A tryptophan stands out on this surface: a broad, flat aromatic side chain, exposed in a groove between helices, where a binder can lay its own greasy residues against it. The target is a helix-turn-helix transcriptional regulator from Salmonella enterica, a member of a large class of DNA-binding proteins. The binder is a 73-residue minibinder that meets it with two helices. Everything said here about structure or binding, good or bad, comes out of computation; none of it has been measured.

Target sequence: MQHFVRWIEDHIEEDKTIDDLVNYTGYSRRAVQLMFKKEFGLPVGTYMWQRKMCRAATLLRLTKLSVIEIAHRVHFGGDQNFGRALSVHLI

Starting binder sequence: NEKIKQIEKELNALPSAFFIGLIKLIKAEKSGGPSDEEEIEKLRKELRRLSKKIEDLFDELDEEYDEEEEEQQ

Predicted complex (target, then binder):
Amino acid sequence: MQHFVRWIEDHIEEDKTIDDLVNYTGYSRRAVQLMFKKEFGLPVGTYMWQRKMCRAATLLRLTKLSVIEIAHRVHFGGDQNFGRALSVHLI
Amino acid sequence: NEKIKQIEKELNALPSAFFIGLIKLIKAEKSGGPSDEEEIEKLRKELRRLSKKIEDLFDELDEEYDEEEEEQQ
Repeated sequence: MQHFVRWIEDHIEEDKTIDDLVNYTGYSRRAVQLMFKKEFGLPVGTYMWQRKMCRAATLLRLTKLSVIEIAHRVHFGGDQNFGRALSVHLI
Repeated sequence: NEKIKQIEKELNALPSAFFIGLIKLIKAEKSGGPSDEEEIEKLRKELRRLSKKIEDLFDELDEEYDEEEEEQQ
């Protein structure tokens, strides 16, 4: 299990998904979710989302990186929805 | 699977909304003025609601994938 968490942390700033973790482990999607939920009490997707959110908050508080740069680093959501959301914020 | 597509569509939109709220919260915290205290509380409350909704969607997505996997057995 520590192996799953380390992989997630090493790839939080990459365009990686739950499917990439599943492929990395060689287990089925269900097996990965069950093992992770047993250890952490929440779905893998929720954990990855929370880690991306934490990284973004840290970058926003501690750096002068632009919002666009931070968004690219943590790969929030799809590009189209994210681009629209940024436009609303900047106005 | 239609239900999975619907959940994925919501999961694409909600994280962006949360990120925008996070930006607003952090900007309000950095300004640090007492006049921002009510806005900060409102933003935190909104972010908690969005976070819970996103977590529930991930749970629902896992359940839908489990059902789809069983159907293909």

The tryptophan is the target's W49. In the starting model, P15 and F18 on the binder's helix 1 and I54 and F58 on its helix 2 all rest on it. Deeper in, the binder's F19 fills a greasy pocket formed by the target's A56, L60, V67, I70, A71, F76 and F82, while L22, I23 and I26 continue along A57 and L60. Around the rim the contacts turn polar: the binder's E29 pairs with R61, E55 hydrogen-bonds to Q50, and D62 to Q33. Each step below tests edits on the running best, which at first is this starting design.

### Step 1: F18M, F58L, D59L

Q: Evaluate the effect of F18M, F58L and D59L together on the predicted affinity of the binder for the target.

A: Predicted affinity decreases, by a large margin, and the running best is unchanged. Before the edits, F18 lies on the target's W49 and M53, F58 on G45, T46 and W49, and D59 against P43. Afterwards the model no longer places the binder with confidence, so no new contacts can be read. Two aromatic side chains leave the tryptophan region at once, which may weaken the stacking there, but the three edits can't be separated.

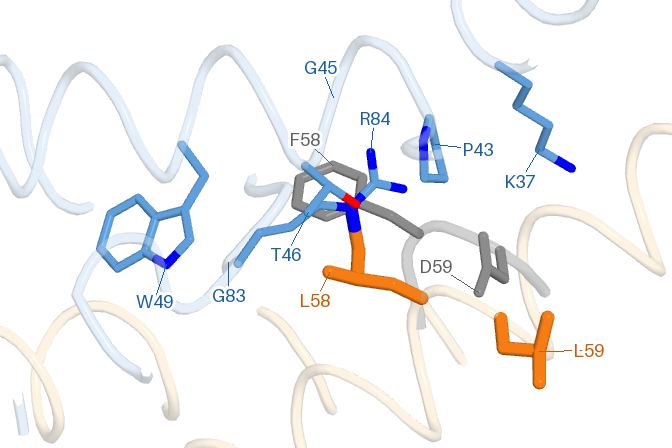
Close-up of F58L and D59L, with the old side chains gray, the new ones orange and the target's residues blue, including P43, T46 and W49. Each close-up shows one of several predicted models, with close polar atoms joined by dashes; the discussion ignores those that don't recur across predictions.

### Step 2: F19I, K30M, E55R

Q: Is the F19I, K30M, E55R variant an improvement over the running best for binding the target, as predicted?

A: No, it's a large step backward, and the running best stays. F19 starts in the greasy pocket, touching seven target residues from A56 to F82. K30 only grazes L60 and R61, and E55 sits on T46 with a hydrogen bond to Q50. With the edits, the predicted placement is no longer reliable. Isoleucine is smaller than phenylalanine and probably fills the pocket less well, though the other two edits may share the blame.

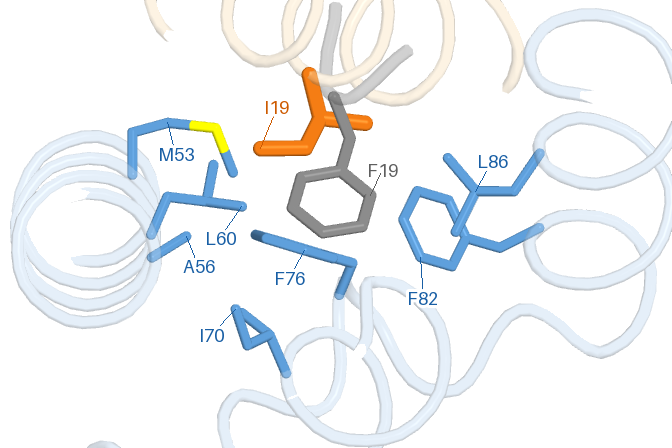
Close-up of F19I beside the target's M53, A56, L60, I70, F76, F82 and L86.

### Step 3: S16G, E55M, D59E

Q: Would the S16G, E55M, D59E variant be predicted to bind the target better or worse than the running best?

A: Neither; about the same, so the edits are not kept. G16 only grazes F82, where S16 had rested on it. M55 still covers T46 but gives up the hydrogen bond to Q50. E59 stays on P43 and adds a salt bridge with the target's K37, and the binder's S51 now reaches W49. The likely reading is that small gains and losses offset each other.

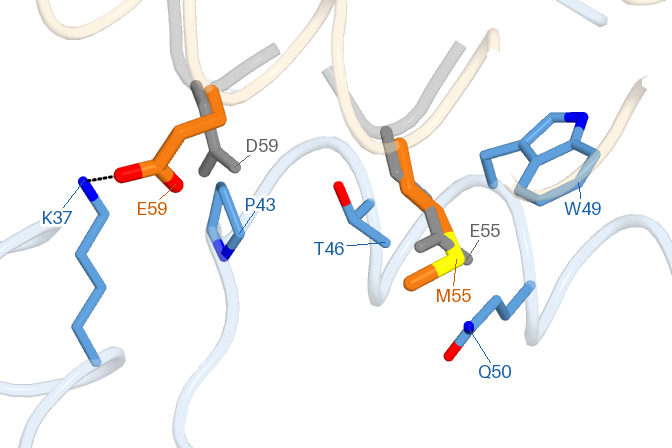
Close-up of E55M and D59E near the target's K37, P43, T46, W49 and Q50.

### Step 4: F58H

Q: Does F58H cost us anything in predicted binding to the target?

A: No, it gains predicted binding, and F58H is carried forward. F58 had lain on G45, T46 and W49. H58 gives up W49 but covers P43, G45 and T46, and hydrogen-bonds to T46 at both its side chain and its backbone. Nearby, the binder's S51 takes up contact with W49, and E55 shifts onto L42 and P43. A side chain that is both aromatic and polar plausibly suits this spot, where a threonine sits beside greasy neighbors.

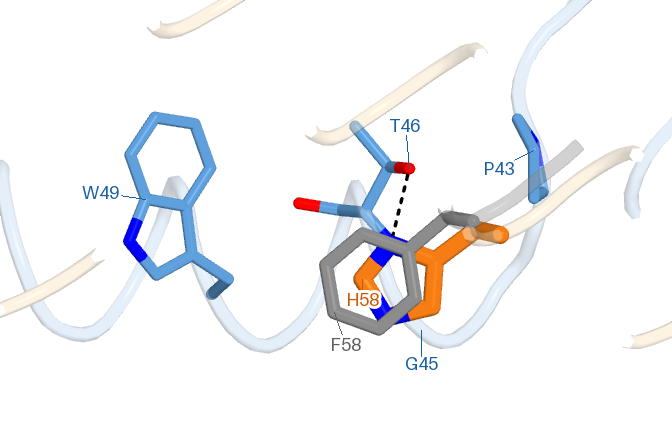
Close-up of F58H with the target's P43, G45, T46 and W49.

### Step 5: P15E, F18M, K27H

Q: Evaluate the effect of P15E, F18M and K27H, added to the running best with H58, on predicted affinity for the target.

A: No discernible effect on predicted affinity, and the edits are dropped. P15 touches W49 and F76; E15 keeps only W49. M18 holds the same two partners as F18, W49 and M53. Position 27 has no steady target contact either way. Elsewhere, F19 loses L60 and D66 loses R30. Methionine is also large and greasy, which may be why it can stand in for F18 here.

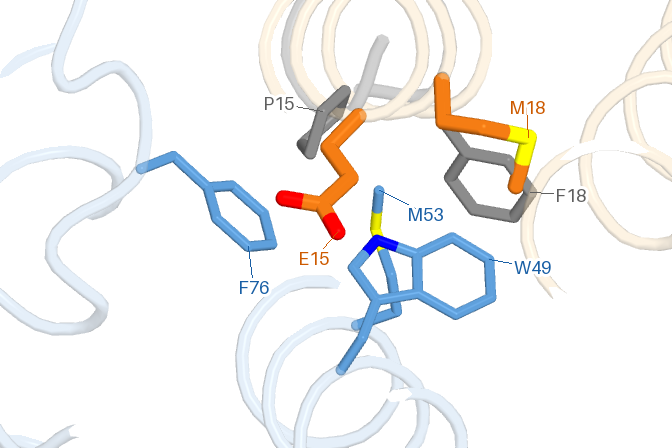
Close-up of P15E and F18M near the target's W49, M53 and F76.

### Step 6: L22F

Q: Is the L22F variant predicted to be an improvement over the running best for binding the target?

A: No, it's on par, and L22 stays. L22 rests on the target's A57 and L60; the larger F22 keeps both and adds M53. In exchange, the neighboring F19 loses I70, F82 and L86. The new ring seems to win its contact at F19's expense.

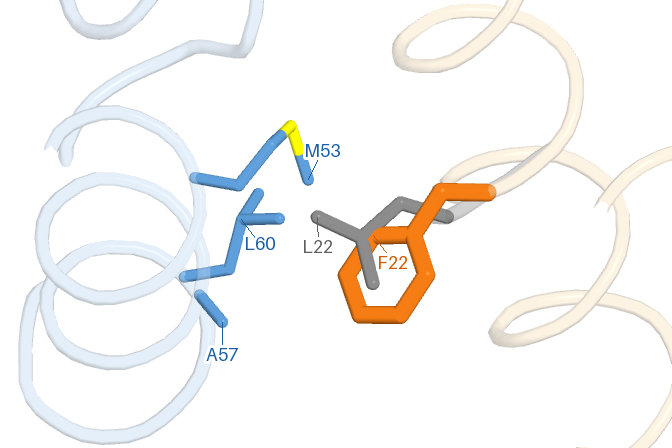
Close-up of L22F with the target's M53, A57 and L60.

### Step 7: F19R, Y65R, E70D

Q: Would the F19R, Y65R, E70D variant be predicted to bind the target better or worse than the running best?

A: Much worse than the reference, which remains in place. F19 occupies the greasy pocket, Y65 lies on the target's R29, and E70 comes only loosely near R30. After the edits the model loses confidence in where the binder sits. Arginine at 19 would put a positive charge into a greasy pocket, a probable cause. R65 would also face R29, charge against like charge, so the bundle leaves the blame shared.

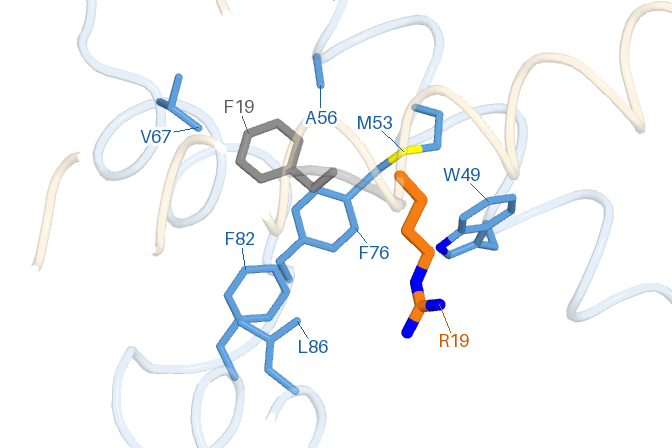
Close-up of F19R among the target's W49, M53, A56, V67, F76, F82 and L86.

### Step 8: S16N, F18R, E55Q

Q: Do S16N, F18R and E55Q together cost us anything in predicted binding to the target?

A: Yes, a great deal of predicted binding is lost, and the running best stands. S16 had rested on F82, F18 on W49 and M53, and E55 on L42, P43 and T46. None of the replacements can be given a trustworthy position. The charged R18 is the likeliest problem, since it replaces a greasy side chain on greasy partners, but no edit was tested alone.

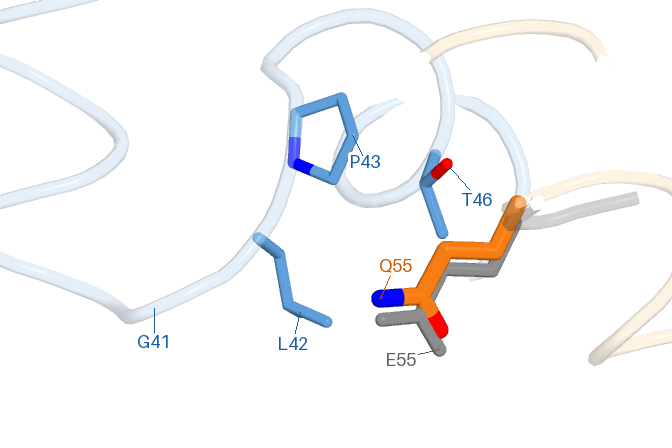
Close-up of E55Q by the target's G41, L42, P43 and T46.

### Step 9: N12A

Q: Evaluate the effect of N12A on the predicted affinity of the binder for the target.

A: No discernible effect on predicted affinity, and N12 remains. It grazes the target's D79 at most, and A12 has no steady target contact. Further along helix 1, K24 gains H89 while I23 loses L90. A position at the edge of the interface has little to lose.

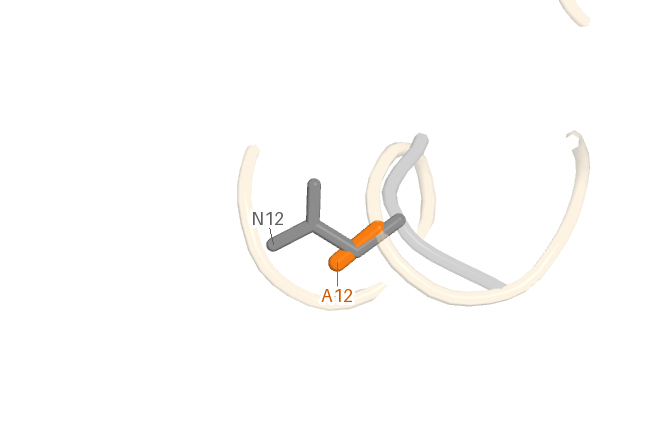
Close-up of N12A, where no target residue is close enough to be drawn.

### Step 10: H58W

Q: Is the H58W variant predicted to be an improvement over the running best for binding the target?

A: No, it's a step backward, and H58 stays. W58 still covers P43, G45 and T46 and even adds I18, but both hydrogen bonds to T46 are gone. F19 also loses L60, and E55 loses L42 and P43. A new salt bridge between the binder's E69 and the target's R30 doesn't make up for this. Losing the hydrogen bonds is a plausible cause, in keeping with the gain when histidine replaced phenylalanine.

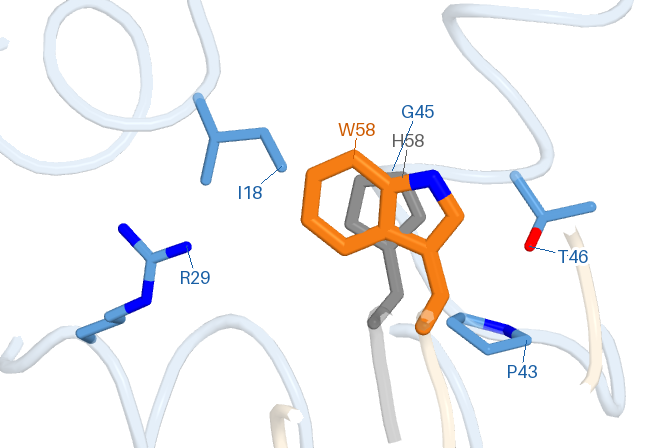
Close-up of H58W with the target's I18, R29, P43, G45 and T46.

### Step 11: I26A

Q: Would the I26A variant be predicted to bind the target better or worse than the running best?

A: Worse than the reference, so I26 is kept. I26 lies across the target's A57, L60 and R61, whereas A26 just grazes L60. The binder's L22 loses its own contact with L60 as well. Alanine is probably too small to cover this greasy patch.

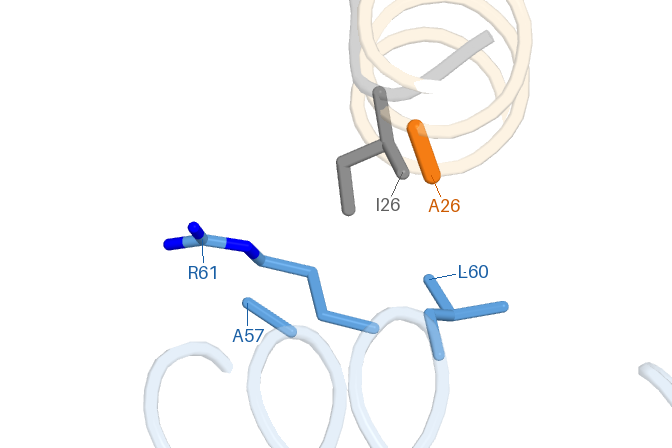
Close-up of I26A with the target's A57, L60 and R61.

### Step 12: E29Q

Q: Does E29Q cost us anything in predicted binding to the target?

A: No cost; predicted binding holds, though without a gain, and E29 stays. E29 makes a salt bridge with the target's R61, and Q29 replaces it with a hydrogen bond to the same residue. I23 loses L90 along the way. The hydrogen bond appears to be enough of a substitute here.

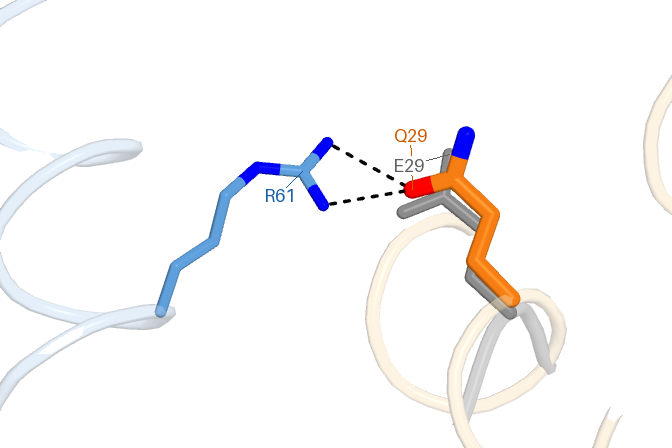
Close-up of E29Q facing the target's R61.

### Step 13: Y65K, D66N

Q: Evaluate the effect of Y65K and D66N together on the predicted affinity of the binder for the target.

A: Predicted affinity increases, and both edits join H58 in the running best. Y65 had lain on R29; K65 instead places a positive charge near that arginine, which looks unfavorable by itself. N66 keeps D66's contact with R30 and adds a hydrogen bond to Q33, while the binder's E69 forms a salt bridge with R29. These new polar links may outweigh the like charges, but the pair was tested only together.

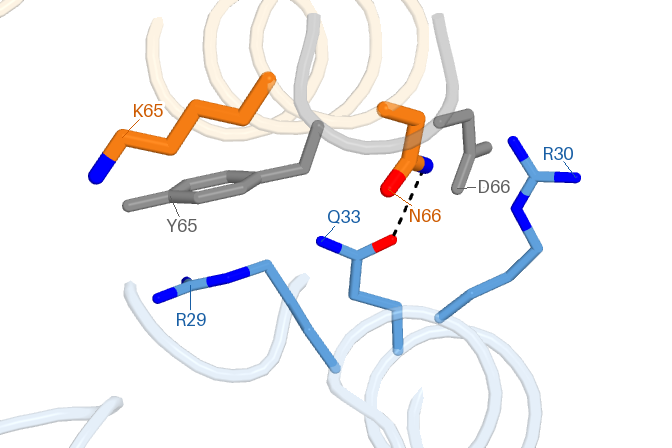
Close-up of Y65K and D66N near the target's R29, R30 and Q33.

### Step 14: S16T

Q: Is the S16T variant predicted to be an improvement over the running best for binding the target?

A: No, it's on par, and S16 stays. In the running best S16 only grazes F82, while the slightly larger T16 settles against it. One added contact of this size evidently shifts little in the prediction.

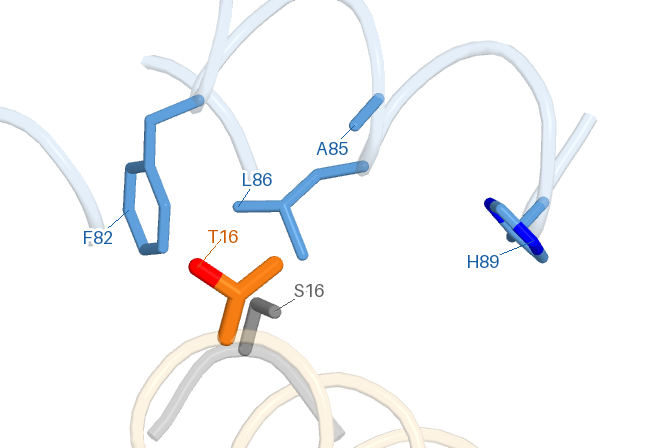
Close-up of S16T with the target's F82, A85, L86 and H89.

### Step 15: L14N, E55M, E69D

Q: Would the L14N, E55M, E69D variant be predicted to bind the target better or worse than the running best?

A: Far worse than the reference, which is unchanged. Position 14 has no steady target contact before or after. M55 keeps L42 and T46 but loses P43. D69, one carbon shorter than E69, drops the salt bridge with R29 and only grazes it. H58 loses its hydrogen bond to the backbone of T46, and N66 loses the one to Q33. These polar losses fit the direction of the result, but they don't clearly explain its size.

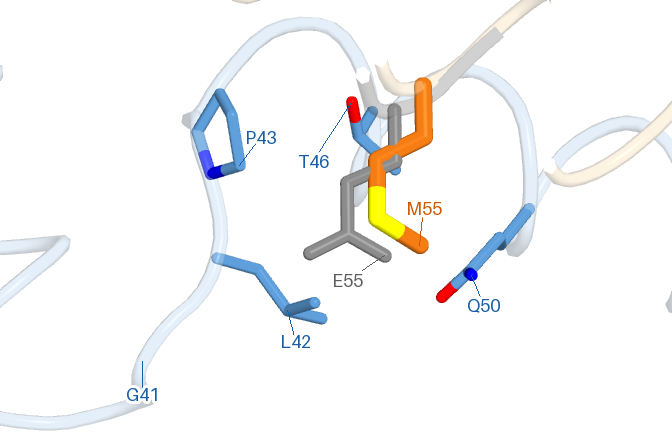
Close-up of E55M near the target's G41, L42, P43, T46 and Q50.

### Step 16: K9R, N12S, P15F

Q: Do K9R, N12S and P15F together cost us anything in predicted binding to the target?

A: No, the variant gains predicted binding, and all three edits are carried forward with H58, K65 and N66. Position 9 has no steady target contact in either form, and N12's faint touch on N81 disappears with S12. F15 rests on W49 and F76, just as P15 did. E55 loses T46 and D59 loses P43, so the contact list does not account for the gain. An aromatic ring against two aromatic residues is a reasonable guess, but the edits were not separated.

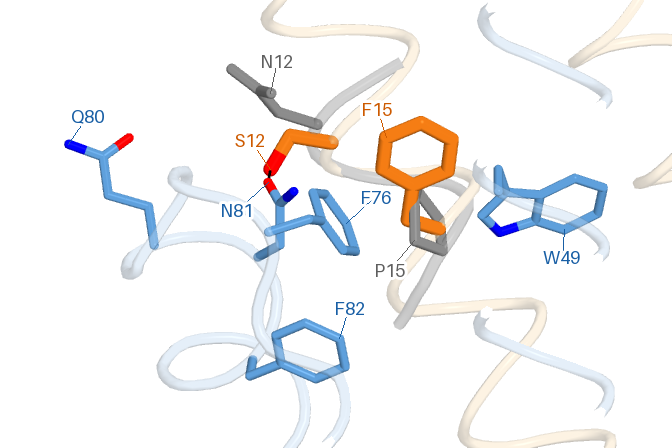
Close-up of N12S and P15F with the target's W49, F76, Q80, N81 and F82.

### Step 17: L22R, I54L

Q: Evaluate the effect of L22R and I54L together on the predicted affinity of the binder for the target.

A: Predicted affinity decreases by a large margin, and neither edit is kept. L22 had covered A57 and L60; R22 touches M53 and brings its positive charge close to the target's R61. L54 holds W49 just as I54 did. K30 loses its hydrogen bond to the backbone of L60 and its contact with R61, and S51 loses W49. Charge repulsion at R61 is the likely culprit, though I54L was never tested alone.

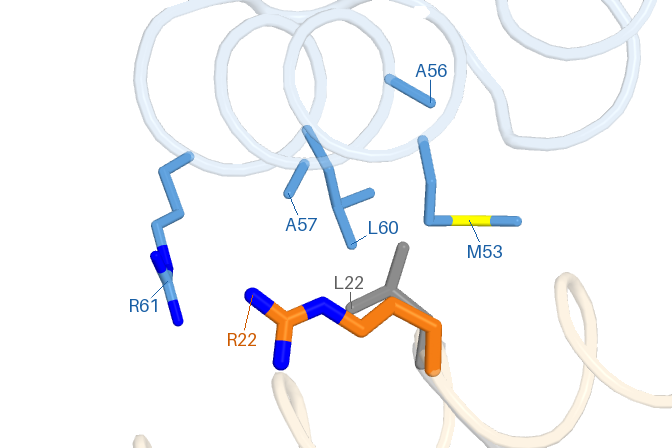
Close-up of L22R with the target's M53, A56, A57, L60 and R61.

### The best design, and what this target wants

The overall best is the running best from step 16, carrying K9R, N12S, P15F, F58H, Y65K and D66N. It is predicted to bind far better than the starting design.

Final binder sequence: NEKIKQIERELSALFSAFFIGLIKLIKAEKSGGPSDEEEIEKLRKELRRLSKKIEDLHDELDEEKNEEEEEQQ

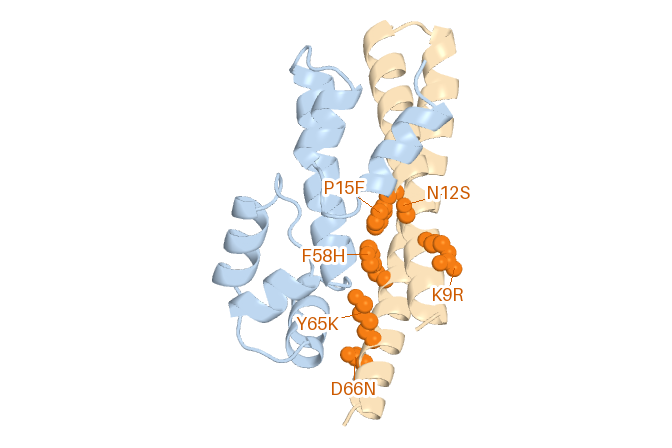
The whole final complex, with the target pale blue, the binder pale orange and the side chains that differ from the start shown as orange spheres.

The predictions favor a greasy ridge along helix 1. Position 19 fills the pocket between M53 and F82 with phenylalanine; isoleucine and arginine there appeared only in bundles that failed badly, so the warning is strong but shared. Position 26 needs bulk, since alanine alone lowers predicted binding. Position 22 accepts leucine or phenylalanine, while arginine near R61 is best avoided, with some doubt because it came with I54L. Position 18 wants a large greasy side chain against W49 and M53: methionine held up in one bundle, though not in another, and arginine sat in a failed one. Phenylalanine at 15 belongs to a winning set, but its own share is unknown.

On helix 2, position 58 is the clearest lesson: histidine, which can hydrogen-bond to T46 while covering its neighbors, is predicted to beat both phenylalanine and tryptophan. Near R29, R30 and Q33, the favored design combines N66 with acidic residues at 69 and 70, and tolerates K65. At position 29, facing R61, either glutamate or glutamine serves. Above all, avoid positive charge in the greasy groove and small side chains where the ridge needs bulk.